Biochemist: The target is a bacterial HicB-like antitoxin domain-containing protein: MLYPAYVHIGDDQHAHGVTIPDFPGCFSAADEWEDLPHMIQEAAEVYFEGEDMPVPAPTPLEQLAANPEYQGGVWLLVDIDLSKLKVKAKRVNITMSENLLHEIDRYAEQYHMTRSGLLAQAADQYIHRKQSA

The starting nanobody, numbered sequentially along its chain, is: QVQLQESGGGLVQPGGSLRLSCSASGSISSLDILGWYRQALGKQRELVANILSSGKTYYIDSVKGRFTISRDNAKNMVYLQMNSLKPEDTAVYFCNALRLTDGSTPRWDKYWGQGTQVTVSS

Modelled complex:
């Protein structure tokens, strides 16, 4: 999802500094421009880690750009992967047939996955599958 | 204010291991982002790994599972453990640190070490 990011461009002594207005107190930086996307993503992941609060929706850029408190920097739109925010593993017990579990474990071993990782990925794909009509 | 000095580079055979160290002249607990970059001959300098003050780490795809970044705040050290080294890992490796300064406009100070050569060849 695209979020406005406010960037103070670096120089010989300073890195590029990034603020995400929709995530108050979420700061990030990088010395190189190509590093900013992953630095911003990791900062957002830390910001929301273990938090109960909902992820705020992006504020329209034209609204933020009208705020006179933002000076000396430039605006960018940054793609943040919201599915990686608030990741919290929860232990659960499930029951399934021995034959299915054996197939799951064989597949996981073949593709270097954990049992829980395979199950989570399969469930996610099924839930978000595109339905053809 | 902060000075960074790398050590631990050298010549190693493919499949070997090296541990790079970066010492800081000040407390690294005040540094918000610590990292390792590398520059191969004739190439642009590239990020290898970062570690945030939270302990969260990032690695470029070509080193995932082989390299581990860590920090020891008590010793003011940043490390890069490099396992299963390949000829493609041959480069000068630089320690990098970023610090958010206070002020009316938040700025990020950057600090670089001098670099240490890593050469992977048979």
């Amino acid at each position: 999802m695209l979020y406005p990011a406010y960037v103070h461009i670096g120089d010989d002594q300073h890195a590029h500094g990034v603020t995400i207005p929709d995530f108050p107190g979420c700061f990030s930086a990088a010395d190189e421009w190509e590093d900013l996307p992953h630095m911003i993503q990791e900062a957002a992941e830390v910001y929301f880690e273990g938090e109960d609060m909902p992820v705020p929706a992006p504020t329209p850029l034209e609204q933020l750009a009208a705020n006179p408190e933002y000076q000396g920097g430039v605006w960018l739109l940054v793609d943040i992967d919201l599915s990686k925010l608030k990741v919290k593993a929860k232990r659960v017990n499930i029951t399934m047939s021995e034959n299915l579990l054996h197939e799951i474990d064989r597949y996981a071993e073949q593709y270097h996955m954990t049992r829980s990782g395979l199950l989570a990925q399969a469930a996610d794909q099924y839930i978000h599958r595109k339905q053809s009509a | 204010q902060v000075q960074l000095q790398e050590s631990g580079g050298g010549l190693v055979q493919p499949g070997g291991s090296l541990r790079l160290s970066c010492s800081a002249s000040g407390s690294i607990s005040s540094l918000d982002i610590l990292g390792w970059y590398r520059q191969a001959l004739g190439k642009q300098r590239e990020l290898v790994a970062n570690i945030l003050s939270s302990g969260k780490t990032y690695y470029i795809d070509s080193v995932k599972g082989r390299f581990t970044i860590s920090r020891d705040n008590a010793k003011n050290m940043v490390y890069l453990q490099m396992n299963s080294l390949k000829p493609e890992d041959t480069a000068v490796y630089f320690c990098n640190a970023l610090r958010l300064t206070d002020g009316s406009t938040p700025r990020w100070d950057k600090y670089w070490g001098q670099g240490t050569q890593v050469t992977v060849s048979s």

Structural biologist: Every structure and effect here comes from computational prediction rather than measurement.

Biochemist: How does the nanobody's Y58→W mutant fare against the starting design?

Structural biologist: It is predicted to fare better, and becomes the parent. Both rings at this CDR2 position rest against the target's helical H38 and E42. Tryptophan's broader face may cover them better, although a few contacts elsewhere disappear.

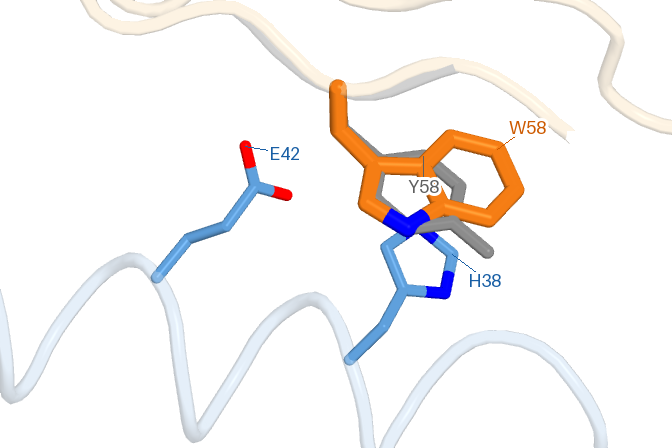
Y58→W beside target H38 and E42, with the old side chain gray, the new one orange and target residues blue. Dashes in these pictures mark polar contacts in a single prediction; the description keeps to bonds found in a majority of the models.

Biochemist: What's the verdict on W108→L?

Structural biologist: Very unfavourable, with much weaker predicted binding. This CDR3 tryptophan lies against target G17, F27, S28 and A29, and hydrogen-bonds to the backbones of A15 and S28. Leucine yields no reliable binding arrangement, perhaps because it cannot replace that flat surface.

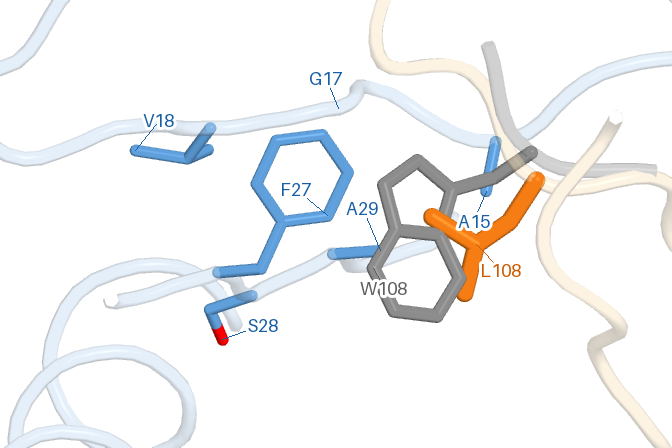
W108→L with target A15, G17, F27, S28 and A29.

Biochemist: Would W108→F bind more weakly than the parent, or more strongly?

Structural biologist: More strongly, by prediction, so it carries forward. Phenylalanine keeps the packing and the backbone bond to target A15, while binder P106 shifts from target H8 to G17, V18 and F27. A smaller aromatic ring may let the loop settle more snugly.

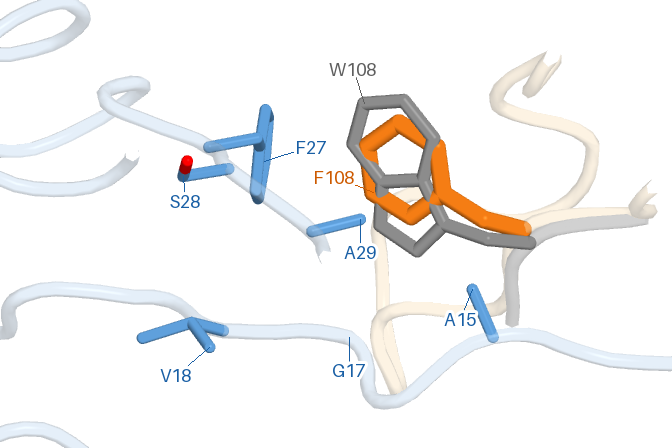
W108→F with target A15, G17, V18, F27, S28 and A29.

Biochemist: Is L31→M better, worse or a tie?

Structural biologist: A predicted tie, so leucine stays. Neither side chain at this CDR1 position touches the target consistently.

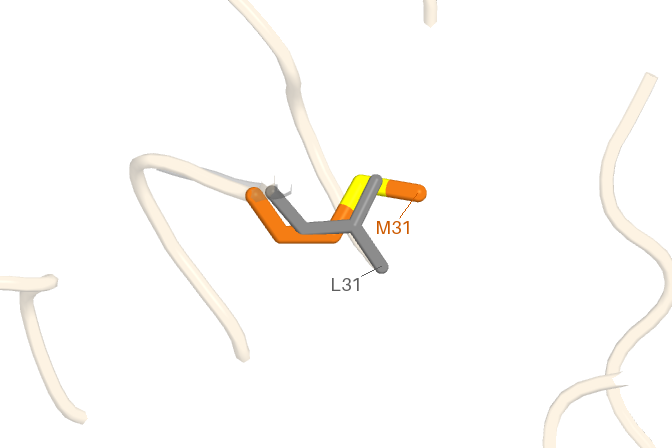
L31→M, with no target residue close enough to draw.

Biochemist: Consider D32→N. Does it raise, lower or preserve binding?

Structural biologist: It is expected to preserve it, and the parent stands. This CDR1 neighbour also lacks lasting target contacts in either form, which may be why its charge matters little.

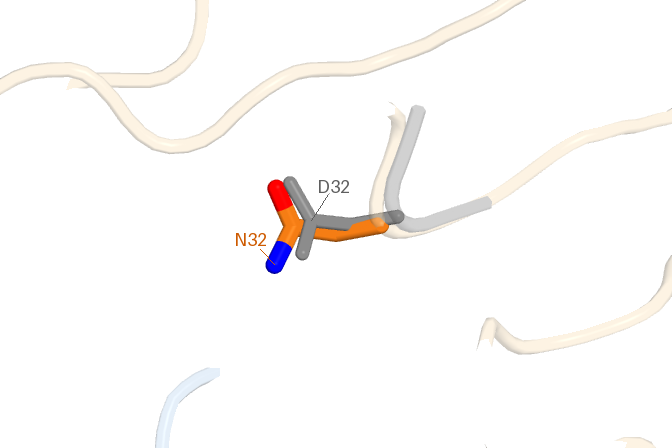
D32→N, with no target residue within drawing range.

Biochemist: How does K110→N compare with the parent?

Structural biologist: Far worse in the prediction. The CDR3 lysine runs along the target's D12, Q13 and H14 loop, hydrogen-bonding to the backbones of D11 and Q13. The mutant cannot be placed with confidence; losing reach, positive charge or both could be responsible.

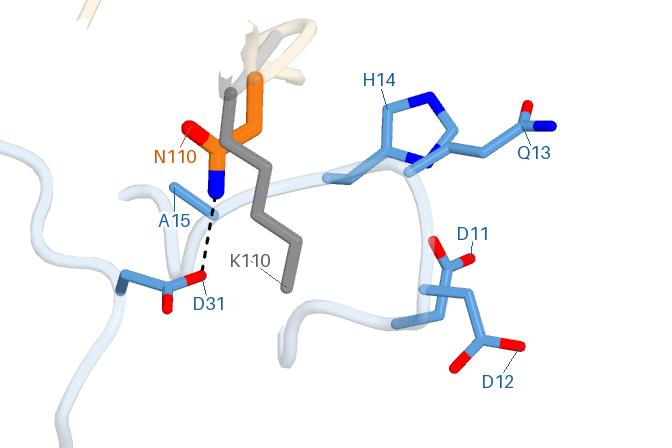
K110→N with target D11 through A15 and D31.

Biochemist: What's the verdict on N50→R?

Structural biologist: Strongly unfavourable for modelled binding. In CDR2, asparagine hydrogen-bonds to target H38 and E42 and sits against M39. No convincing complex emerges with arginine, which is probably too long for this spot despite the acidic residues nearby.

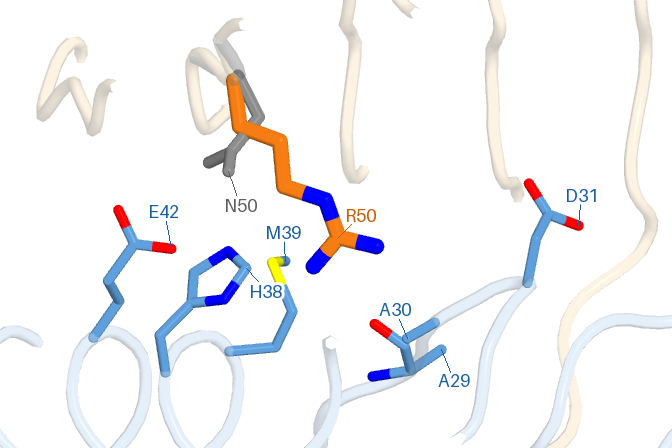
N50→R with target D31, H38, M39 and E42.

Biochemist: Would I33→Y bind more weakly or more strongly?

Structural biologist: Much more weakly, the prediction says. This CDR1 isoleucine touches target A29 and M39. Tyrosine keeps M39 and adds a hydrogen bond to the target's F27 backbone, but loses A29, while binder N50 lets go of target H38 and M39. The ring may crowd its neighbours.

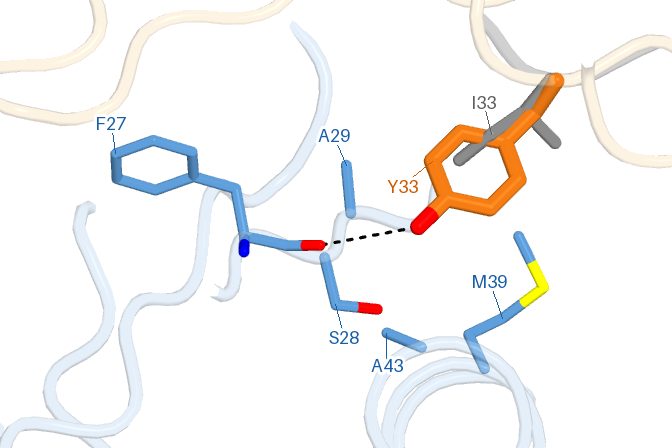
I33→Y with target F27, A29 and M39.

Biochemist: And I33→N: better, worse or a tie?

Structural biologist: Predicted to be far worse. Asparagine also keeps target M39 and loses A29, and binder P106 loses much of its packing. Together, these mutants suggest that the position needs a modestly sized hydrophobic side chain.

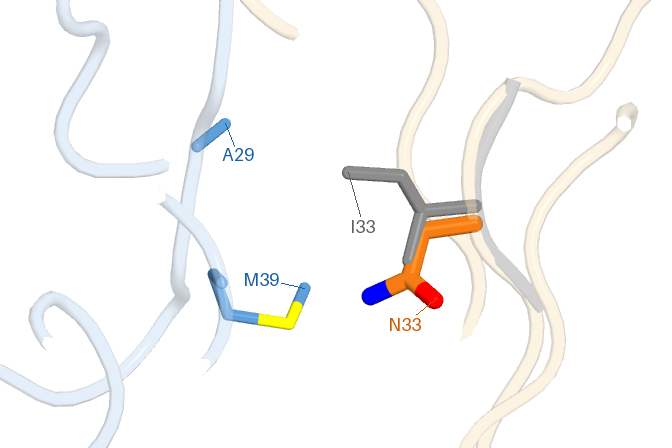
I33→N with target A29 and M39.

Biochemist: Consider K110→D. Does it raise, lower or preserve binding?

Structural biologist: It sharply lowers predicted binding, leaving no trustworthy arrangement. Aspartate would bring negative charge near target D11, D12 and D31. But neutral asparagine fails too, so losing lysine's fit along that loop may matter even without repulsion.

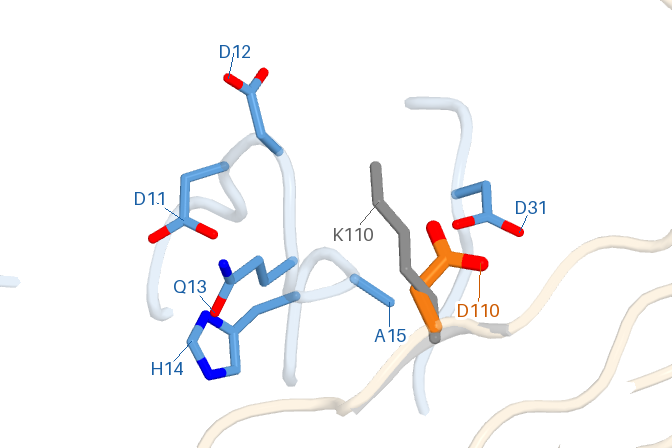
K110→D with target D11 through A15 and D31.

Biochemist: How does G103→T fare against the parent?

Structural biologist: Better, as computed, and it joins Y58→W/W108→F in the parent. Glycine at this CDR3 position only grazes target F27, whereas threonine settles against it. Having a side chain probably helps cover the aromatic ring.

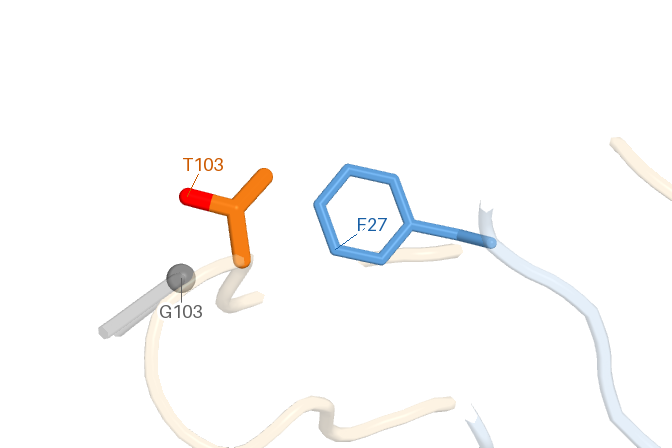
G103→T beside target F27.

Biochemist: What's the verdict on L98→I?

Structural biologist: Unfavourable, with weaker predicted binding. Isoleucine retains this CDR3 leucine's contacts with target A15, A29 and A30 and adds D31. Despite further gains elsewhere, binder F108 loses target F27, and binder P106 loses target V18. Branching nearer the backbone may disturb the loop's fit.

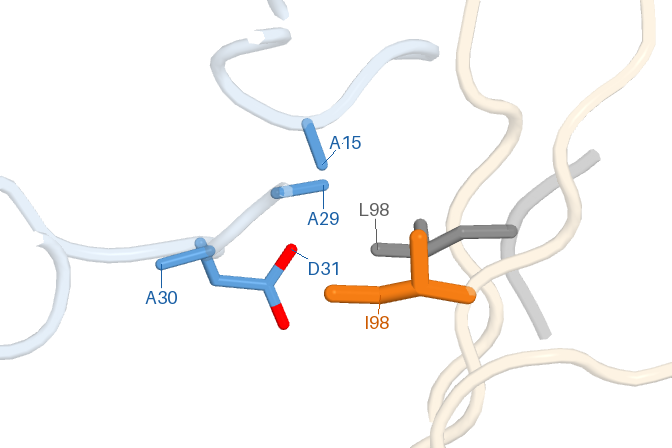
L98→I with target A15, A29, A30 and D31.

Biochemist: Would T103→S bind more weakly or more strongly?

Structural biologist: Probably neither; the predictions are roughly equal, so threonine stays. Serine still meets target F27, suggesting that threonine's methyl group is dispensable.

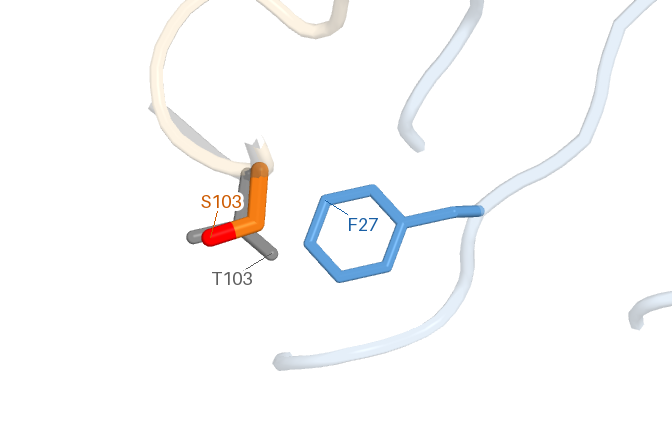
T103→S beside target F27.

Biochemist: Would you call T103→R better, worse or a tie?

Structural biologist: A computed tie, leaving the parent unchanged. Arginine also lies against target F27. Making that contact seems to matter more than the size or charge of the side chain supplying it.

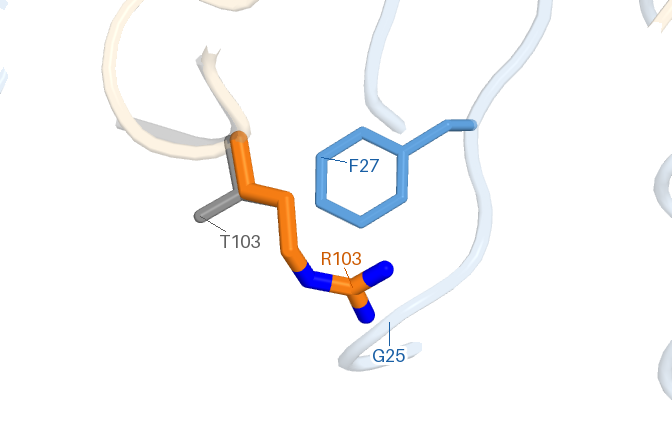
T103→R with target G25 and F27.

Biochemist: Consider F108→I. Does it raise, lower or preserve binding?

Structural biologist: It greatly lowers modelled binding. Isoleucine keeps the backbone bond to target A15 but no longer reaches F27 or S28. Binder T103 also loses target F27, and binder P106 loses target G17. Alongside the leucine result, this points to a need for an aromatic ring.

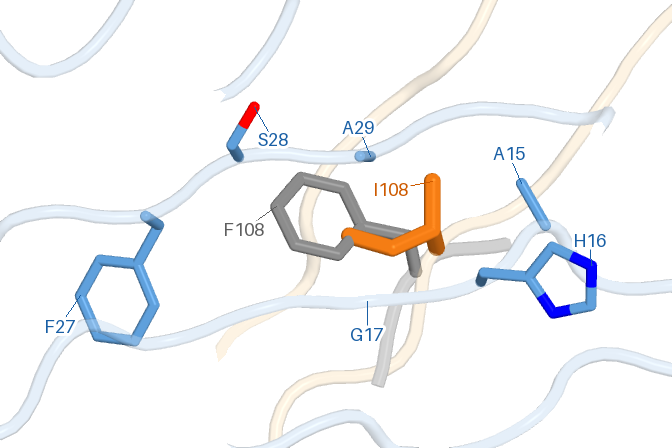
F108→I with target A15, G17, F27, S28 and A29.

Biochemist: How does P106→Y compare with the parent?

Structural biologist: It is predicted to fare worse. This CDR3 proline nestles against target G17, V18, T19 and F27. Tyrosine retains only T19 and F27, and binder F108 loses target G17. Proline's compact, rigid ring may shape the loop to these strands.

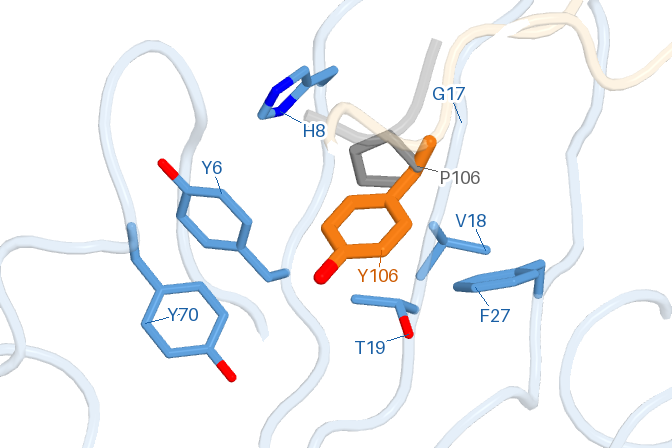
P106→Y with target G17, V18, T19 and F27.

Biochemist: Which design is best overall?

Structural biologist: Y58→W/G103→T/W108→F, which has a confidently modelled interface and is predicted to bind far better than the start: QVQLQESGGGLVQPGGSLRLSCSASGSISSLDILGWYRQALGKQRELVANILSSGKTWYIDSVKGRFTISRDNAKNMVYLQMNSLKPEDTAVYFCNALRLTDTSTPRFDKYWGQGTQVTVSS

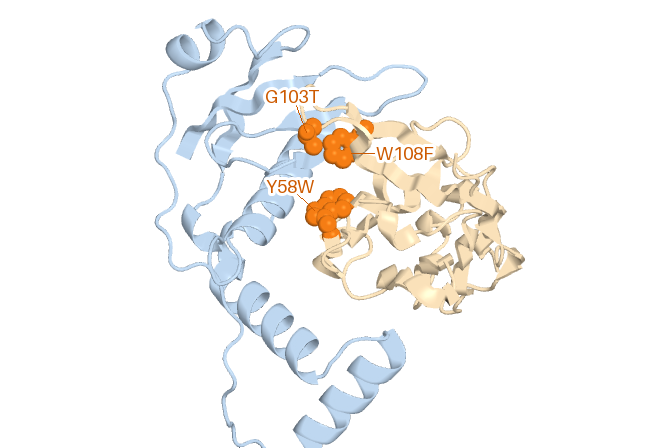
The final complex, with the target pale blue, the binder pale orange and the side chains of Y58→W/G103→T/W108→F as orange spheres.

Biochemist: So what does this target want from a binder?

Structural biologist: The predictions favour a CDR3 fitted closely to the target's strands around G17, F27 and A29. On the binder, that means an aromatic at 108, preferably phenylalanine, with proline at 106 and leucine at 98. Position 103 benefits from a side chain that reaches target F27, and threonine, serine and arginine all serve. Lysine at binder position 110 suits the target's acidic loop from D11 to H14.

Against the target's helix around H38, M39 and E42, they favour a broad tryptophan at binder position 58, a small hydrogen-bonding asparagine at 50 and a hydrophobic isoleucine at 33.

They argue against aliphatic residues at 108, short neutral or acidic ones at 110, isoleucine at 98, a polar residue at 33, and extra bulk at 33, 50 or 106. The substitutions at binder positions 31 and 32, which make no sustained contact, offer no predicted gain.